# An antibody Fv against ribosomal protein bS20

The target is bS20 from Candidatus Glassbacteria, a protein of the small ribosomal subunit. Its site has two parts: a short loop between helices, and the end of the C-terminal helix with the tail that follows.

Target sequence: MAIVKSAIKRHKTSLIRNQRNRKRRSTMRTQIKNLRKLTDYESASKLLPEVISDIDKSAKARLIHKGTADRLKSRLSQFVERLRAGAKA

The starting heavy chain (HC) and light chain (LC) variable domains: VH: QVQLVESGGGVVQPGRSLRLSCAASGFKVSDYFMHWVRQAPGKGLEWVAVMGFDEDEKDYVDSVKGRFTISRDNSKNTLYLQMNRLRAEDTAVYYCARALNGRVRDSSGRWRYTMDVWGQGTTVTVSS VL: DIQMTQSPSSLSASVGDRVTITCRASQGINNNLGWYQQKPGKAPKRLIYAASNLESGVPSRFSGSGSGTEFTLTISSVQPEDFVTYYCLQILMIPLTFGGGTKVEIK

This is the structural model for those sequences.
Amino acid sequence: MAIVKSAIKRHKTSLIRNQRNRKRRSTMRTQIKNLRKLTDYESASKLLPEVISDIDKSAKARLIHKGTADRLKSRLSQFVERLRAGAKA
Amino acid sequence: QVQLVESGGGVVQPGRSLRLSCAASGFKVSDYFMHWVRQAPGKGLEWVAVMGFDEDEKDYVDSVKGRFTISRDNSKNTLYLQMNRLRAEDTAVYYCARALNGRVRDSSGRWRYTMDVWGQGTTVTVSS
Amino acid sequence: DIQMTQSPSSLSASVGDRVTITCRASQGINNNLGWYQQKPGKAPKRLIYAASNLESGVPSRFSGSGSGTEFTLTISSVQPEDFVTYYCLQILMIPLTFGGGTKVEIK
């Protein structure tokens, strides 16, 4: 029953892919949340590249649209830059 | 010349609402992280809420989530704390505070974030 | 969330004594710690920022040390005006958290 075995294999592969996608989205959302909670520029600037990488991975996996990913990266980079710039005395 | 002045405190029954105001002078509230901190009678300091650079950048201590809302009016240079469904444990002096971002260097040359300006406080009493 | 454990909760000292107050963080916070003084009926006043930097106008008898998870405020020779309450505050991440406070009392 080659057709039946192929359908079972596709189903198992789909389940594994779906679990990976849930983990990738959860990791991205957690990293964004953690970044926005930081008030220290040095810590935020160290974390930002990891967060951008996770956003890019999610866009490559088509979990988010590229346009959405680009806007999100821009907003997070601006957030971190405002931490560095600070208030003018 | 930099100053924060809180107002709007009072005595209210449990379940009622109050709105606190924090009027700022000498700086724009939108340029800083702005905080509410409270102190129950005879107790220590407890952080309550923050407003970041954008109005949707806000967060709260768990005990007030869903009941309190931080907001600001940039045209009035004023921070607000809307407090709904007040409880006896919300009884405290409420302070607003400015956080100084970036540009302050320590002796090692590192940038630092710090709370540098506090208001005088406004008292909220929730009692039957 | 980052827990701050401040000790002691109170202490007694005579004028001229050396006073040491400790805060421990539940995780590393680098030097994102401030020390605050609060007189009765008044707002807190910043003494130390970034663990060890003395605020302008604060007497040199105050000093801060530590990094990572353990921090110390030291008053080298306590003066009459120093018999008030002290707090540490972590500012690495939201929610910001204060230590429980240390009341310094005259012996």

Numbering runs sequentially along each chain, and residues without an HC or LC prefix belong to the target. Every structure and every change in binding described here is a prediction, not a measurement.

## The heavy-chain loops and the target's C-terminal end

What does HC Y32→R do in CDR-H1? It gives a predicted loss. The tyrosine lies against A87, whereas the arginine cannot be placed reliably. A flexible, charged chain may be a poor stand-in for a ring here, but the uncertain structure cannot confirm that.

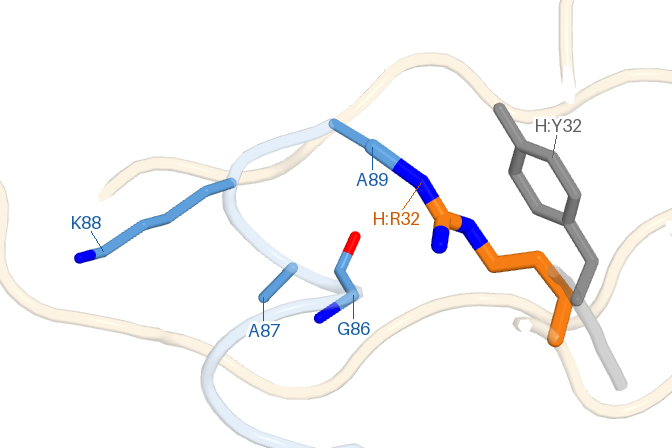
HC Y32→R near target G86, A87, K88 and A89, with the old side chain gray, the new one orange and the target's residues blue. These views use one predicted model apiece and draw its polar contacts as dashes; the text goes by what most predictions agree on, which may be fewer bonds.

How about HC G102→Q with HC M115→S, both in CDR-H3? The variant ranks better and becomes the running best. Neither original residue holds a contact, nor does the serine, and the glutamine only grazes G86. So little contact does not explain the gain or tell us which substitution matters.

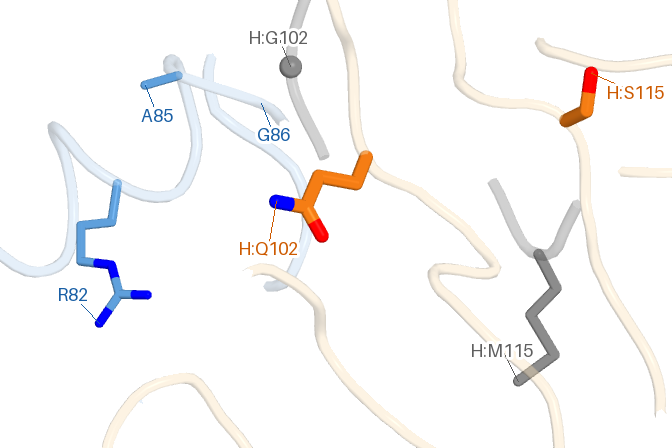
HC G102→Q and HC M115→S with target R82, A85 and G86, the old binder laid onto the new pose.

What if HC E57→Q removes a charge from CDR-H2? Predicted binding is stronger, and the substitution is kept. The glutamate, paired with R82 in the starting design, forms a salt bridge with R36 in the running best. The glutamine rests on F79 instead. A neutral amide probably sits more comfortably beside that hydrophobic ring, enough to outweigh the lost ion pair.

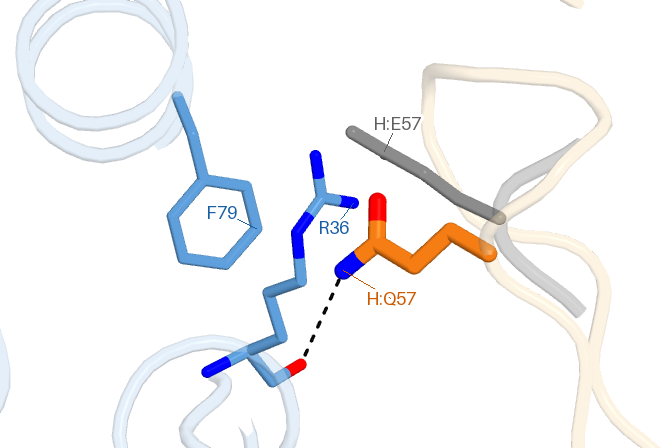
HC E57→Q with target R36 and F79.

## Both chains around the K37–D40 stretch

Now take HC F33→M, HC F53→L, HC D59→G and LC I94→V together: what follows? The variant is inferior by the score. HC position 33 trades L83 for T39, HC position 53 stays on R82, and HC position 59 gives up a faint touch on K37. The shorter LC V94 keeps its backbone hydrogen bond with K37 but stops packing on K37 and T39, although the LC L92 backbone gains a bond to T39. Smaller nonpolar surfaces may fill the interface less well, but no single substitution can be blamed.

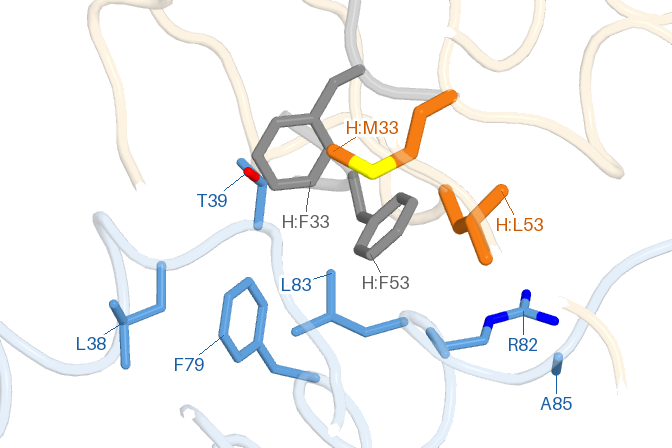
HC F53→L and HC F33→M with target L38, T39, F79, R82, L83 and A85.

What comes of LC M93→R in CDR-L3? The ranking is about the same, so the running best stands. Methionine packs against L38, while arginine merely brushes N34, K37 and L38. Elsewhere, HC D59 gains a salt bridge with K37, which may offset the looser packing.

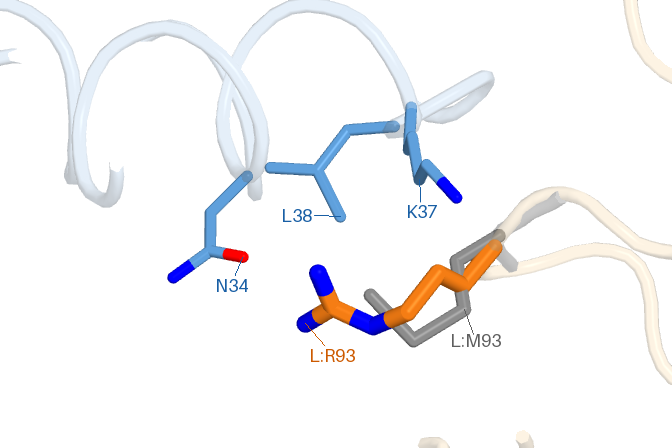
LC M93→R with target N34, K37 and L38.

And if HC Y32→N is paired with HC Q57→E? The result is a predicted loss. Asparagine hardly reaches A87, which the tyrosine covers, and the restored glutamate lies against F79 as the glutamine does. A charge beside that ring could be costly, in line with the earlier result at HC position 57, though either substitution may contribute.

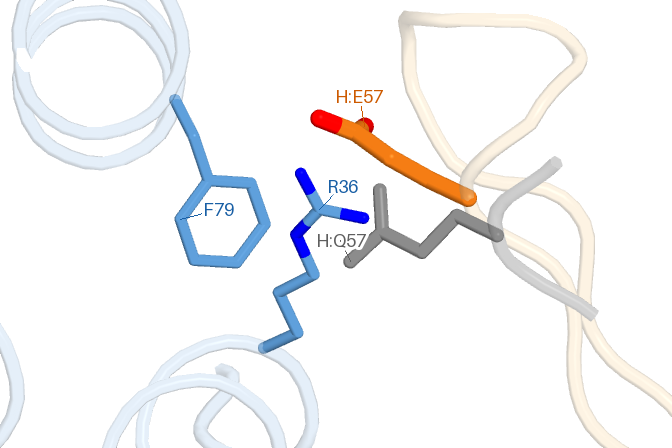
HC Q57→E with target R36 and F79.

What about HC K28→T, HC A99→L, LC I91→V and LC M93→R at once? This variant is superior by the score, and all four carry forward. The two HC positions make no stable contact before or after. LC V91 preserves the backbone hydrogen bond to T39, and LC R93 now packs on L38 as methionine did. Other residues add contacts: HC D31 lies on A87, HC L100 meets T39, and the LC L92 backbone gains a bond to T39. The loops may settle more snugly, but the credit belongs to the set.

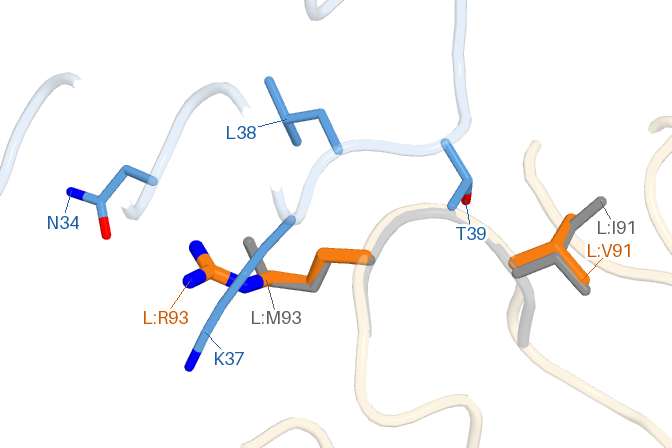
LC M93→R and LC I91→V with target N34, K37, L38 and T39.

## CDR-H2 and its neighbouring loops

How does HC F53→Y fare alongside HC L100→N? Predicted binding is essentially unchanged, and neither is adopted. Tyrosine keeps the ring against F79, R82 and L83 and adds a hydrogen bond to the R82 backbone, while HC D31 forms a salt bridge with R82. The asparagine loses the leucine's contact with T39. These effects may cancel, or each may be small.

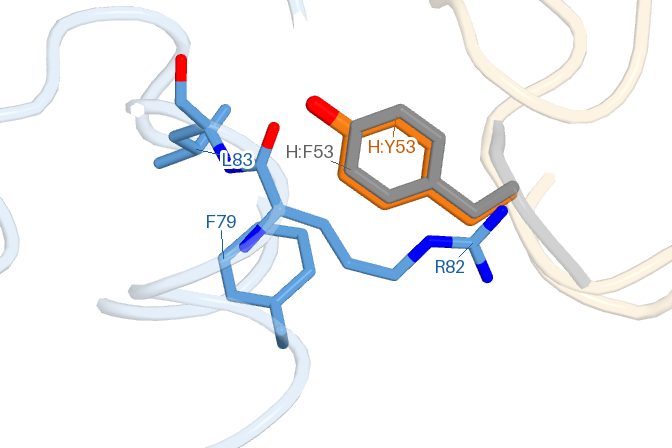
HC F53→Y with target F79, R82 and L83.

What happens with HC D56→Y and LC L92→Q? The variant ranks about level, leaving the running best in place. Aspartate only skims R75, whereas tyrosine lies against R36. Glutamine retains the backbone bonds with T39 and exchanges packing on L38 for a hydrogen bond to S43. LC N30 and LC N32 gain hydrogen bonds to S43 and D40 respectively, but LC I94 comes off T39. New hydrogen bonds replace bonds to water, which may be why they bring no net benefit.

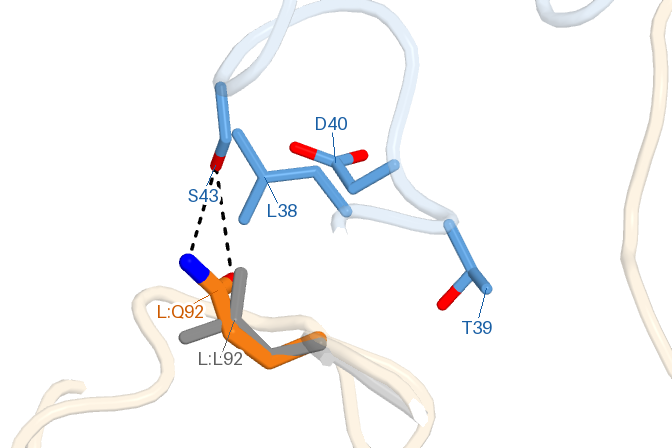
LC L92→Q with target L38, T39, D40 and S43.

Does HC Y113→L in CDR-H3 matter? By the score, hardly at all, and it is not kept. Neither side chain has a lasting contact with the target. Elsewhere, HC D31 pairs with R82 and HC Y32 leaves A87, with no evident net effect.

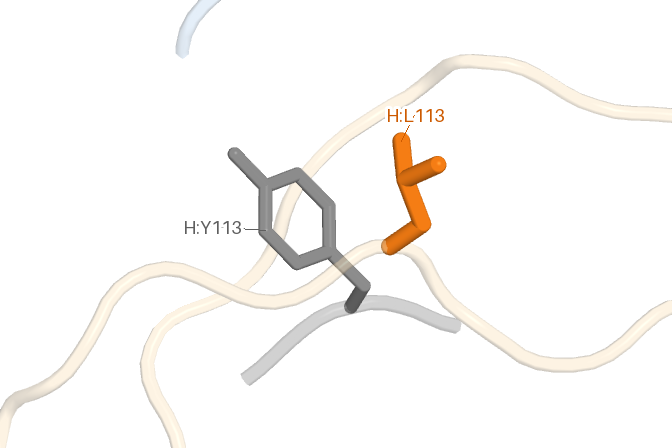
HC Y113→L, with no target residue close enough to be drawn.

What is the effect of HC D31→T with HC D59→P? Predicted binding is weaker. Threonine packs on A87 as aspartate does, but proline cannot maintain the salt bridge that HC D59 makes with K37. LC R93 gains contact with K37, and LC I94 loses T39. Removing two acids opposite a basic target could be the cost, as could proline's constraint on the backbone.

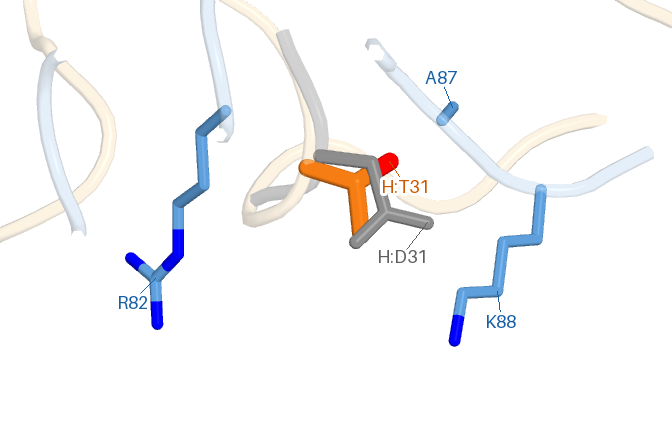
HC D31→T with target R82, A87 and K88.

## The CDR-H3 loop and the surrounding interface

Where do HC Y32→N, HC D59→G, HC R103→Y and HC R105→P lead? To a large predicted loss. The packing on A87 and the salt bridge with K37 both disappear, and the Fv adopts a different pose. HC R103 only grazes R84, A85 and G86, whereas the tyrosine lies on L48, P49 and I52 and bonds through its backbone to S77. HC position 105 has no steady contact either way. The new patch apparently cannot replace the old interface, and the cause of the shift is not isolated.

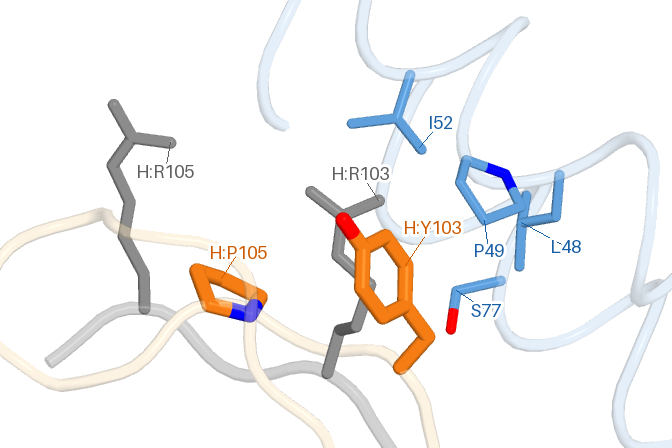
HC R103→Y and HC R105→P with target L48, P49, I52 and S77, the old binder laid onto the new pose.

What does HC F53→V do by itself? It ranks worse. Phenylalanine spans F79, R82 and L83, but valine reaches only R82. The HC S30 backbone bond to R82 and the packing of HC F33 on T39 also go. This patch seems to need a broad ring, which fits the level variant containing tyrosine and the poorer one containing leucine.

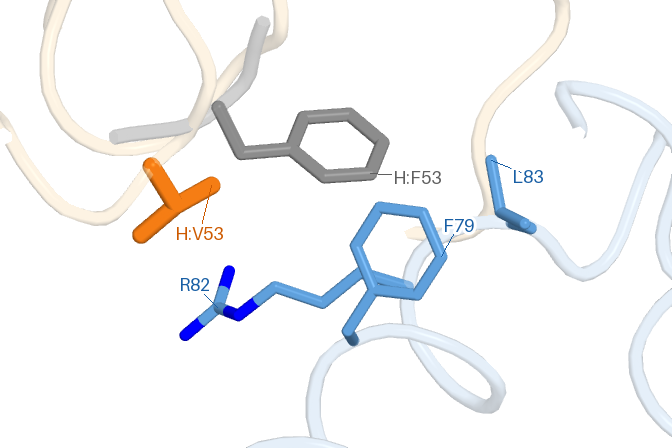
HC F53→V with target F79, R82 and L83.

And LC V91→I together with LC R93→L? That is a predicted loss. The backbone bond from LC position 91 to T39 persists, and leucine packs on K37 as well as the L38 that arginine meets. The contacts do not account for this outcome.

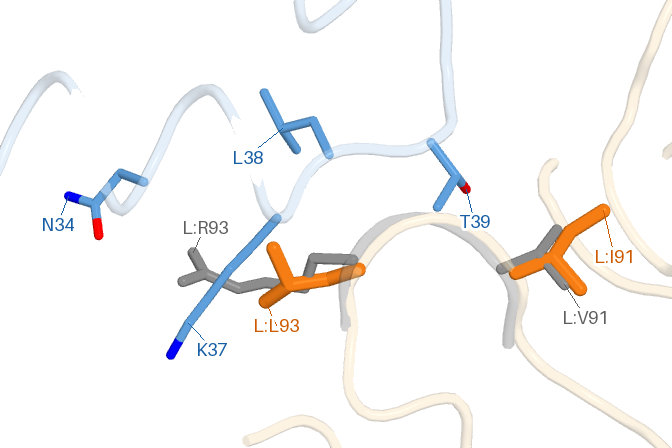
LC R93→L and LC V91→I with target N34, K37, L38 and T39.

What about HC L100→P combined with HC Y113→L? Here there is a predicted gain, giving a new running best. Proline gives up the leucine's contact with T39, and HC position 113 still makes none. HC N101 takes over on T39, while HC Q102 packs on L83 and hydrogen-bonds to the R82 backbone. HC D31 and HC Y32 leave A87, and LC L92 drops one bond to T39. Since HC Y113→L alone changes little, the proline probably reshapes the loop, though it may need its partner.

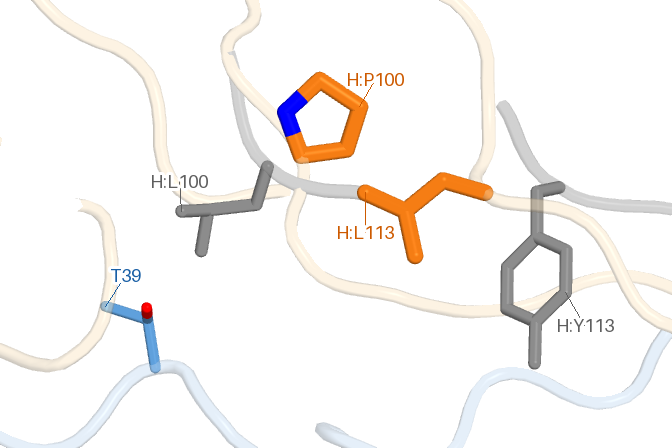
HC L100→P and HC Y113→L with target T39.

## The whole interface

That variant is the overall best and ranks far better than the start, with a moderately confident predicted interface. It carries HC K28→T, E57→Q, A99→L, L100→P, G102→Q, Y113→L and M115→S, plus LC I91→V and M93→R.

Its sequences are: VH: QVQLVESGGGVVQPGRSLRLSCAASGFTVSDYFMHWVRQAPGKGLEWVAVMGFDEDQKDYVDSVKGRFTISRDNSKNTLYLQMNRLRAEDTAVYYCARLPNQRVRDSSGRWRLTSDVWGQGTTVTVSS VL: DIQMTQSPSSLSASVGDRVTITCRASQGINNNLGWYQQKPGKAPKRLIYAASNLESGVPSRFSGSGSGTEFTLTISSVQPEDFVTYYCLQVLRIPLTFGGGTKVEIK

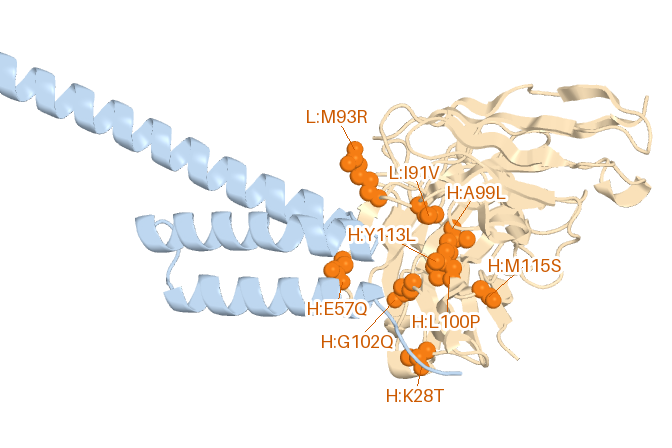
The final complex, with the target pale blue, the binder pale orange and the side chains that differ from the start as orange spheres.

So what does bS20 want from a binder? On F79, R82 and L83, the predictions favor aromatic rings at HC positions 33 and 53, with the firmest evidence at 53, and neutral glutamine at HC position 57. R82 takes a salt bridge from HC D54 and hydrogen bonds from the HC S30 backbone and HC Q102, while HC W111 covers G86. Along K37 to T39, the favored design uses backbone hydrogen bonds from LC V91, L92 and I94, supported by nonpolar packing, with LC N32 against D40. Proline at HC position 100 appears to help by positioning its neighbours.

The predictions argue against a small side chain at HC position 53, an acid beside F79, and arginine at HC position 32. Every variant that removes HC D59 also ranks worse, though always with other substitutions present. Extra hydrogen bonds alone are no assurance of stronger predicted binding.